# Nanobody variants against an Enterococcus JAB domain protein

The target was a RadC-like JAB domain-containing protein from Enterococcus, and the sequence used may represent a single domain of it.

Target sequence: MKSADMLTALSTNASDNDPEGIFYMHNSQLLAFTGIRIDSTNNLVLYRENKKPNLTMKEFLTTLMKNKKLALMYLSGAESQNIYGFRMENRKIII

The binder was a 113-residue nanobody (VHH), numbered sequentially along its chain rather than by an antibody scheme.

Starting design: DVQLQASGGGSVQAGGSLRLSCVASQNTPSGYFMGWYRQVPGSQRERVALIDDDSTKLAGSVEGRFTISRDNAKNSIYLQMNNLKPEDSAVYYCRAFPFQMYWGQGTQVTVSS

Folding the sequences together gives this model.
């Protein structure tokens, strides 16, 4: 999905509380992303590095706003994965 | 900090029309997502309409009856509500997304049958 599409989908969250962060499931564990970068194919890629702080919602949203036309992907293991949507659970964005 | 002021609410008979306005207290950058939300007491707010640069999105329950528009020179968005129904009765809020702290003060819309 494009970064603009993620922003549009996130706008459906009308709760008074901001999300705590952006997460993914890996081996039945919920893991937080710790960073976002533009890769060599000009896509935004969410990634996790152990023992790094969670990616803040401010940094995440600001990066999406600056790069609305770029595709948003995530790393799971060694390969980039497409993002087709997300769910909200306990103030967490889970892709 | 941007403050949002929603206005234009009121009471109207079913089938009537209202136009809501939302003005920001300061210039907002081009490219903000601006939106209208509504809340009935005891329920969560729901998104009614969203607008960015050249794109609009409407909730299915209001599609064909409501229109959202934006005037960047006036830092304002508008919601034209036609063919109003009793289920449209709610407090309507505006928001400057993605920074959710920009909730408008809400304006009451009451549609009587």
């Amino acid at each position: 999905m494009k970064s603009a599409d993620m922003l549009t989908a996130l706008s459906t969250n009308a709760s008074d509380n901001d999300p705590e962060g952006i997460f993914y499931m890996h081996n039945s564990q919920l893991l937080a992303f710790t960073g976002i970068r533009i890769d060599s194919t000009n896509n935004l890629v969410l990634y996790r590095e152990n023992k790094k702080p969670n990616l803040t919602m401010k940094e995440f949203l600001t990066t999406l706003m600056k790069n609305k036309k770029l595709a948003l992907m995530y790393l799971s293991g060694a390969e980039s994965q497409n993002i087709y949507g997300f769910r909200m659970e306990n103030r967490k964005i889970i892709i | 900090d941007v403050q949002l002021q929603a206005s234009g609410g009121g009471s109207v008979q079913a089938g009537g029309s209202l136009r809501l306005s939302c003005v920001a207290s300061q210039n907002t950058p081009s490219g903000y997502f601006m939106g209208w939300y509504r809340q009935v007491p005891g329920s969560q707010r729901e998104r009614v309409a969203l607008i960015d640069d050249d794109s609009t999105k409407l909730a299915g329950s209001v599609e064909g009856r409501f229109t959202i528009s934006r005037d960047n020179a006036k830092n304002s968005i508008y919601l034209q509500m036609n063919n109003l129904k009793p289920e449209d009765s709610a407090v309507y809020y505006c928001r400057a997304f993605p920074f959710q702290m920009y909730w408008g003060q809400g304006t009451q819309v009451t549609v009587s049958s």

The site comprised a helical stretch of the target from A4 to T12, the following loop from N13 to P19, and a helical stretch from M57 to M65, with K68 in a loop just beyond. All structures and binding outcomes here were computed, and none was measured. Each variant was made from the best design so far and compared with it. The starting design could not be placed on the target with confidence.

## The CDR3 loop

The R95L+Q100S mutant, with both replacements in CDR3, was expected to bind the target less avidly than the starting design. It lost a positive charge at one position and had a shorter polar side chain at the other. Neither design had a reliable pose, so no contact could explain the difference.

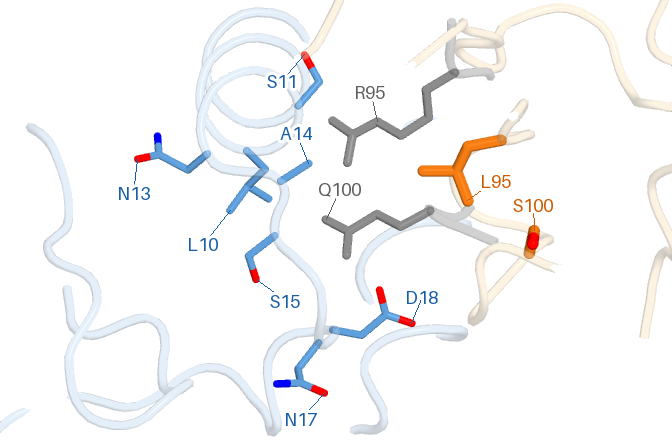
R95L+Q100S near target S11, N13 and D18; in the close-ups, old side chains are gray, new ones orange and target residues blue. In every panel, a dashed line is a polar contact in that particular model; some don't hold up in repeat predictions, and the text doesn't count them.

The R95Y variant was also predicted to bind less avidly than the starting design. Its pose was again uncertain, but this lone replacement suggested that a long, flexible, charged side chain suited the position better than an aromatic ring.

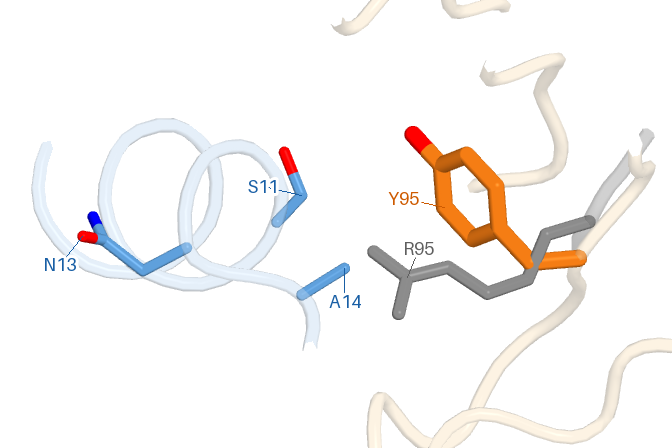
R95Y with target S11, N13 and A14.

The sequence containing F97I+Q100G bound more tightly in the prediction and became the best design so far. A credible pose now emerged, with binder I97 resting against target S11 and binder G100 grazing target D18. Reduced bulk may have let CDR3 settle onto the surface, although the two replacements could not be credited separately.

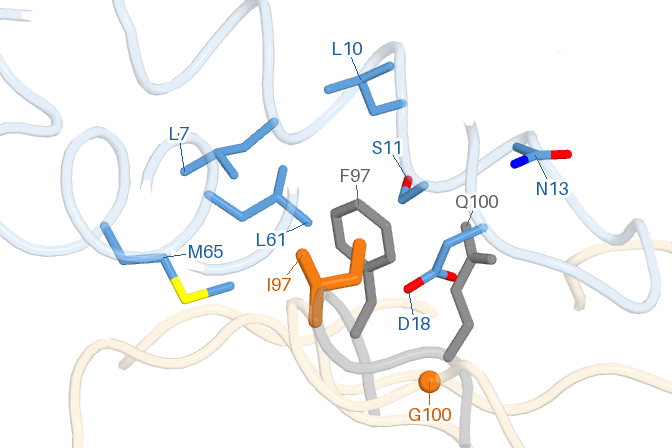
F97I+Q100G with target L10, S11, D18, L61 and M65.

The M101F mutant, also altered in CDR3, was expected to bind about as well as the best design so far and was not retained. Methionine and phenylalanine both lay against target D18, so the ring found no new partner.

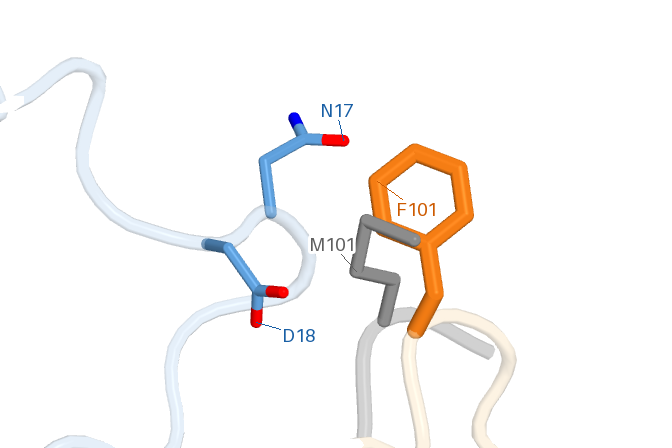
M101F beside target N17 and D18.

The R95N+P98L variant was predicted to bind less avidly. Binder R95 had hydrogen-bonded to the backbone of target N13, while binder P98 had sat against target L61 and M65. The variant had no dependable pose. Asparagine may have been too short to reach the backbone, or leucine may have fitted poorly against the helix.

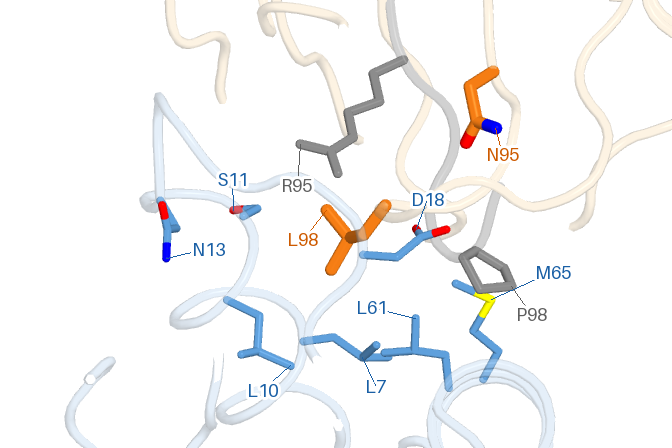
R95N+P98L with target N13, L61 and M65.

## CDR2 and CDR1 at the helical surface

The sequence containing K57S, in CDR2, bound far more loosely in the model. Binder K57 had only brushed target T8, yet with serine the nanobody could no longer be placed reliably. So light a contact did not explain so large an effect.

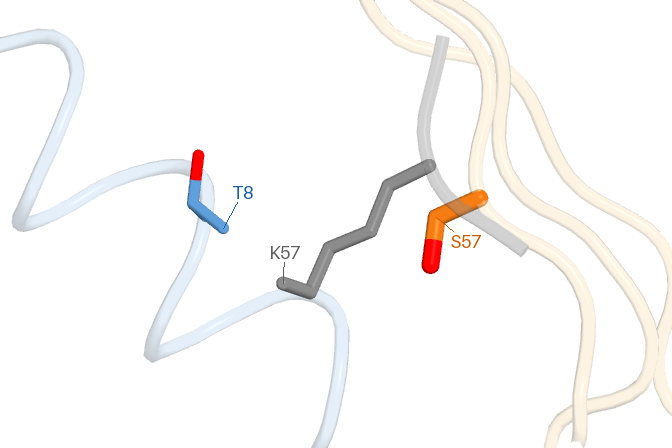
K57S beside target T8.

The G31F mutant, altered in CDR1, was expected to bind less avidly. The backbone of binder G31 had formed a hydrogen bond with target K68, and the phenylalanine variant had no clear pose. Glycine permits close approaches and backbone angles that other residues disfavor, and this bond may have relied on that freedom.

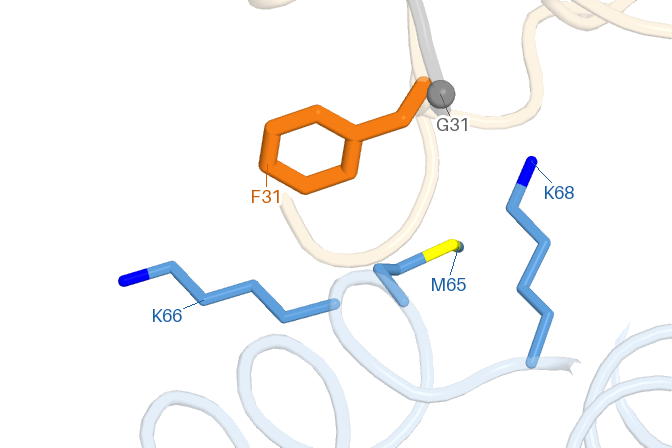
G31F with target M65, K66 and K68.

## CDR3 at the helix bearing L61

The P98S variant was predicted to bind far more avidly and became the best design so far. Serine only skimmed target L61, T62 and M65, whereas proline had pressed against L61 and M65. Binder R95 gained a hydrogen bond to the backbone of target S11, and binder M101 moved from target D18 to L61. These changes came with the loss of a salt bridge between binder D1 and target K58, and of a contact between binder Y32 and target M65. The benefit thus seemed indirect: a small residue without proline's backbone constraint probably let its neighbors seat better.

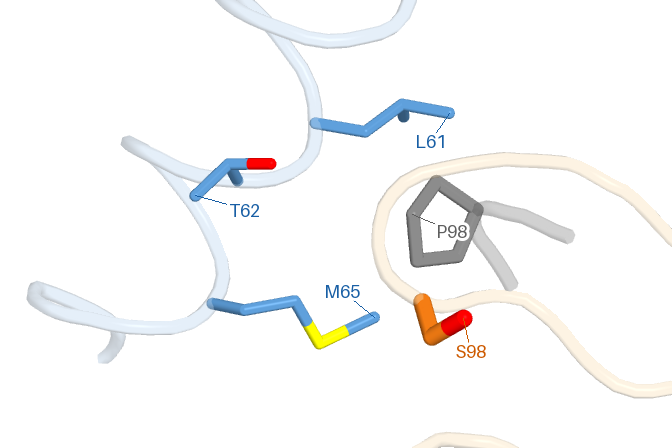
P98S facing target L61, T62 and M65.

The sequence containing M101L bound far more loosely in the prediction. Binder M101 had by now been nestled against target L10, P19 and L61, and the leucine variant could not be positioned with confidence. Leucine is also hydrophobic, but it is shorter and branched, and may have filled this patch less well.

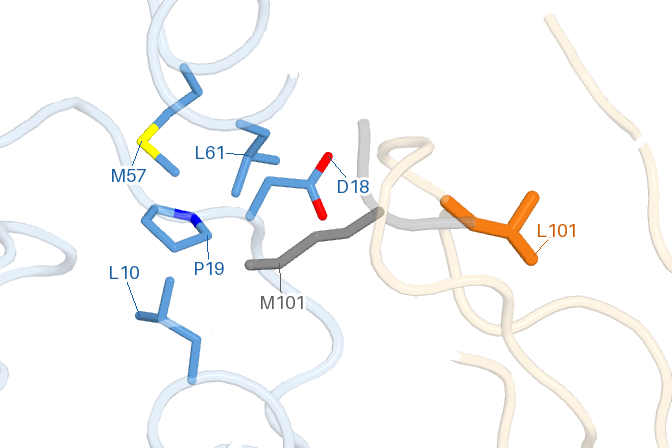
M101L laid onto the earlier design's pose, with target L10, P19 and L61.

The F99H mutant, changed in CDR3, was expected to bind more avidly and was carried forward. Phenylalanine had made only glancing contact with target K58, L61 and T62. Histidine settled against K58, and binder framework residue Y37 gained contact with target S11. A smaller, polar ring plausibly suited a position beside a charged side chain.

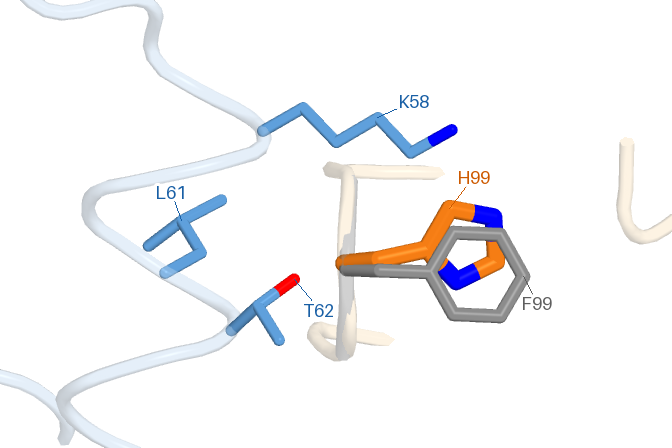
F99H with target K58, L61 and T62.

## CDR1 and CDR3 around target M65

The F33Y+M101L variant, altered in CDR1 and CDR3, was predicted to bind less avidly. Binder F33 had lain against target L7, T8, M65 and K68, and tyrosine kept all of these except T8. Binder L101 retained target P19 and L61 but not L10. Binder L50 also lost target T8, while binder R47 and R95 lost their hydrogen bonds to the backbone of T8 and S11, respectively. Because M101L had already been unfavorable alone, the decline could not be assigned to the tyrosine hydroxyl.

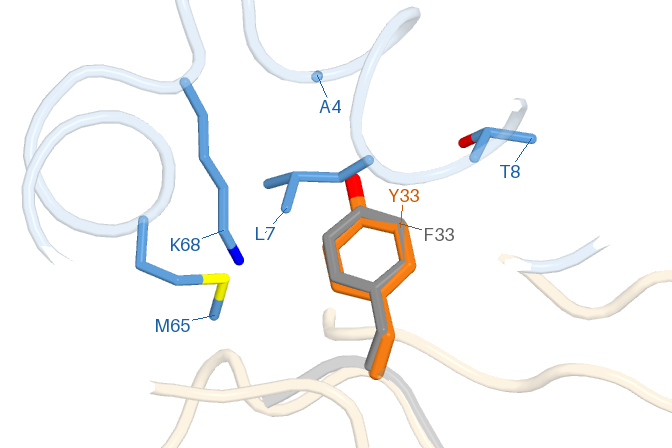
F33Y with target L7, T8, M65 and K68.

The sequence containing S98M bound more loosely in the model. Methionine made the same faint contacts with target L61, T62 and M65 as serine had, and binder H99 lost its contact with target K58. The longer side chain apparently added no useful packing and disturbed its neighbor.

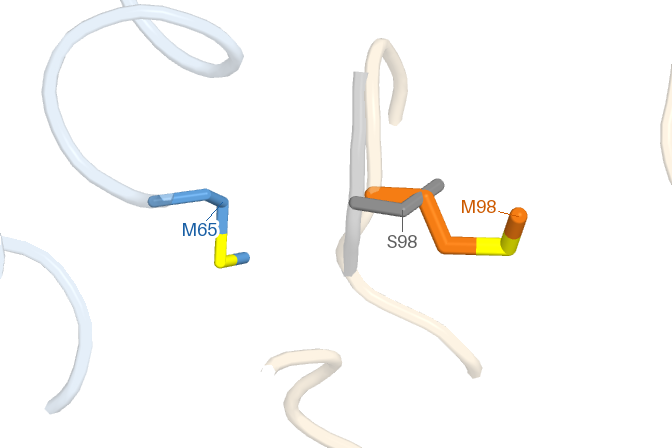
S98M beside target M65.

The F33V+I97T mutant was expected to bind far less avidly. Binder F33 had spanned target L7, T8, M65 and K68, and binder I97 had bridged target S11 and M65, but the variant had no trustworthy pose. Both replacements removed nonpolar surface next to M65, which probably weakened the hydrophobic center of the interface. Their separate shares were unknown.

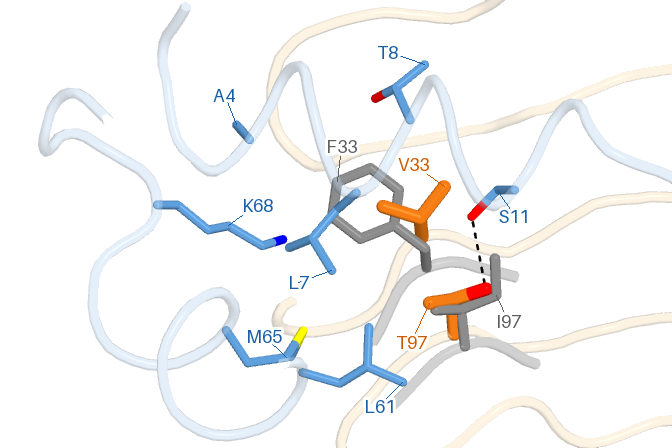
F33V+I97T with target L7, S11, M65 and K68.

The Y32D+M101F variant, altered in CDR1 and CDR3, was predicted to bind more avidly and became the best design so far. Binder Y32 had held no consistent target contact, and aspartate just reached target M65. Binder F101 covered target D18, P19, M57 and L61, where methionine had met L10, P19 and L61. Binder Y37 no longer lay against the side of target S11. M101F had been neutral earlier, so the ring may have become useful only once CDR3 had reseated. The aspartate, which added negative charge near a lysine-bearing part of the target, could equally have contributed.

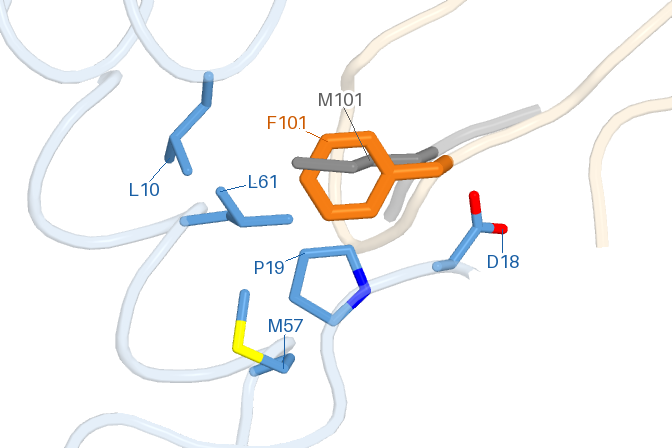
M101F with target D18, P19, M57 and L61.

The sequence containing I97L bound far more loosely in the prediction. Leucine kept isoleucine's contact with target S11 but not with M65. Binder F33 also lost M65, and binder Y37 lost target A14. Binder S98 moved against M65, and binder F101 gained contact with target N13 and a backbone hydrogen bond to D18, but these did not compensate. Since the two side chains are isomers, the result pointed to shape: isoleucine's branch near the backbone probably fitted this space better.

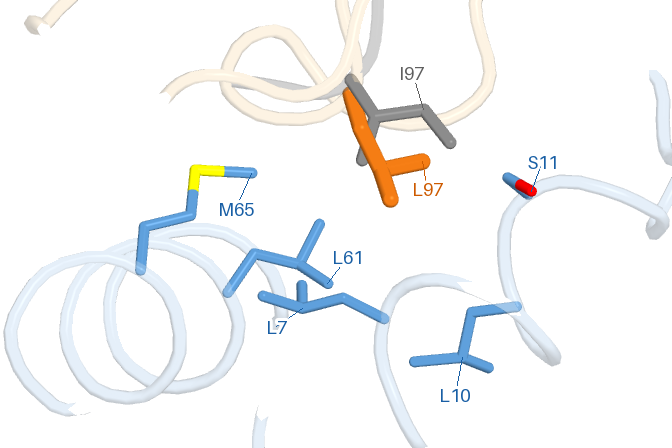
I97L with target L7, S11, L61 and M65.

## Contacts with target T8, S11 and K68

The F33G+K57L mutant was expected to bind far less avidly, and its pose shifted. Glycine only grazed target M65, where binder F33 had lain against L7, M65 and K68. Binder position 57, by now resting on target T8, moved to K68 and K69 as leucine. Binder framework residue R47 found target A4 and formed a salt bridge with D5. However, the hydrogen bonds from binder G31 to target K68 and from binder Y37 to the S11 backbone were lost, as was the Y37 contact with A14. Either replacement could have unseated the nanobody.

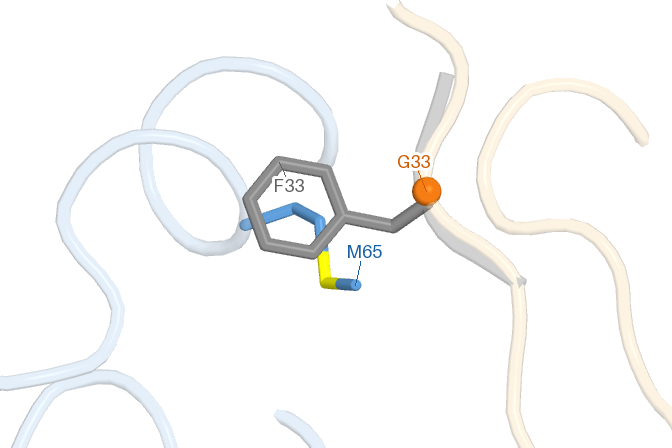
F33G beside target M65, with the old binder laid onto the new pose.

The L50H+G100D variant, altered in CDR2 and CDR3, was likewise predicted to bind far less avidly. Binder L50 had fitted against target T8 and S11, which histidine scarcely reached, while aspartate brushed target L61 just as glycine had. Binder R47 exchanged its T8 backbone bond and S11 packing for contact with target T12, and binder D52 lost its salt bridge to target K68. New contacts from binder F33 to target T8 and binder W103 to target D18 did not offset this. A polar ring may have fitted poorly against the helix, or a charge may have been costly near hydrophobic L61.

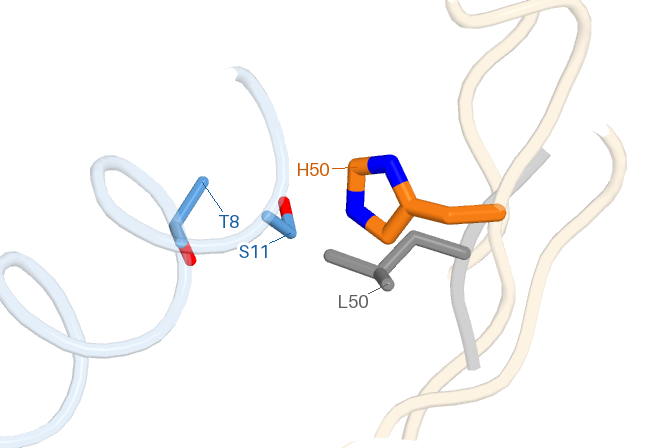
L50H facing target T8 and S11.

The sequence containing D53V+R95Q, in CDR2 and CDR3, bound far more loosely in the model. Binder D53 had formed a salt bridge with target K68, and binder R95 had hydrogen-bonded to the backbone of target S11 and N13. The variant had no reliable pose. Valine cannot form a salt bridge and glutamine lacks arginine's reach and charge, so either change could have removed an anchor.

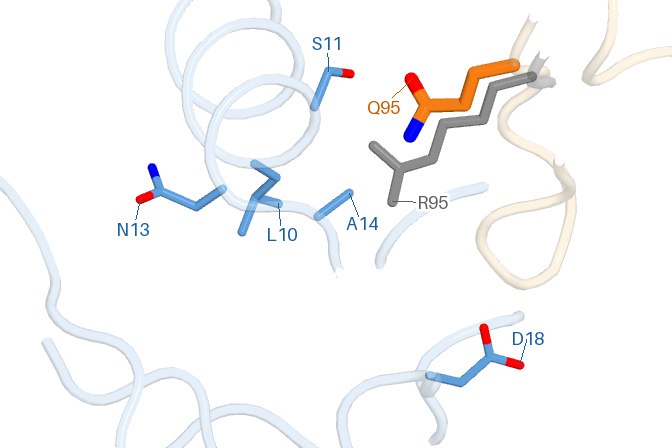
R95Q with target S11, N13 and A14.

The G31A+D52E mutant, altered in CDR1 and CDR2, was expected to bind less avidly. Binder E52 preserved the salt bridge with target K68, but binder A31 lost glycine's backbone hydrogen bond to that residue and made no lasting contact. A new salt bridge from binder D32 to K68 and a contact from binder F33 to target T8 did not make up the difference. The result agreed with G31F in suggesting a preference for glycine, although a cost from the longer glutamate was not excluded.

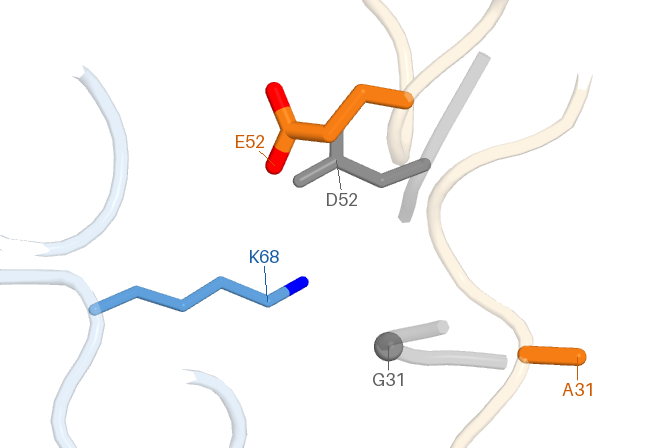
G31A+D52E around target K68.

## The best design and the target's preferences

The best design overall carried Y32D+F97I+P98S+F99H+Q100G+M101F. It was predicted to bind far more avidly than the starting design, and its interface was modelled with confidence.

Final design: DVQLQASGGGSVQAGGSLRLSCVASQNTPSGDFMGWYRQVPGSQRERVALIDDDSTKLAGSVEGRFTISRDNAKNSIYLQMNNLKPEDSAVYYCRAISHGFYWGQGTQVTVSS

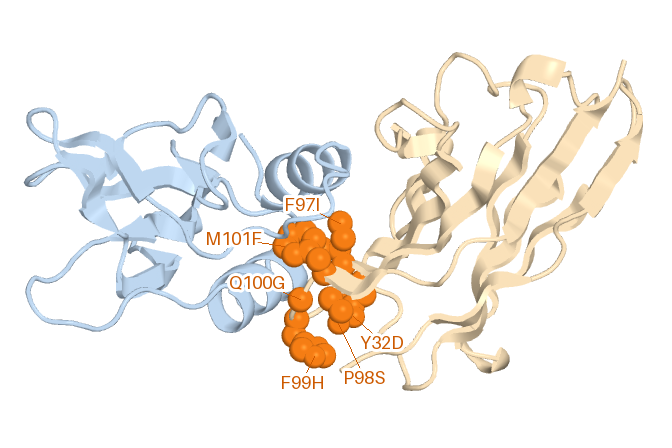
The final complex, with the target in pale blue, the binder in pale orange and the side chains that differ from the start as orange spheres.

The predictions favored a closely fitted hydrophobic center. Binder F33 supplied an aromatic ring against target L7, M65 and K68, and binder I97 a β-branched side chain between target S11 and M65. Binder F101 covered target D18, P19, M57 and L61, a patch where methionine also served. Within CDR3, the favored pattern was a small serine at 98, a polar ring at 99 beside target K58, and glycine at 100, though that glycine was never tested alone.

Around this center, the favored design held the target backbone through hydrogen bonds from binder R95 to S11 and N13, from Y37 to S11, and from R47 to T8. Binder L50 and K57 lay against target T8, and binder W103 against A14. Target K68 was met by the acidic side chains of binder D52 and D53 and by the backbone of G31.

The predictions argued against replacing binder G31 or R95, against serine at 57, proline or methionine at 98, and leucine at 97 or 101. Variants that shrank F33 or carried L50H+G100D also fared poorly, though only paired replacements supported those warnings. Overall, the modelled preference was for side chains of the right shape that left neighboring contacts intact, and greater hydrophobicity alone was not enough.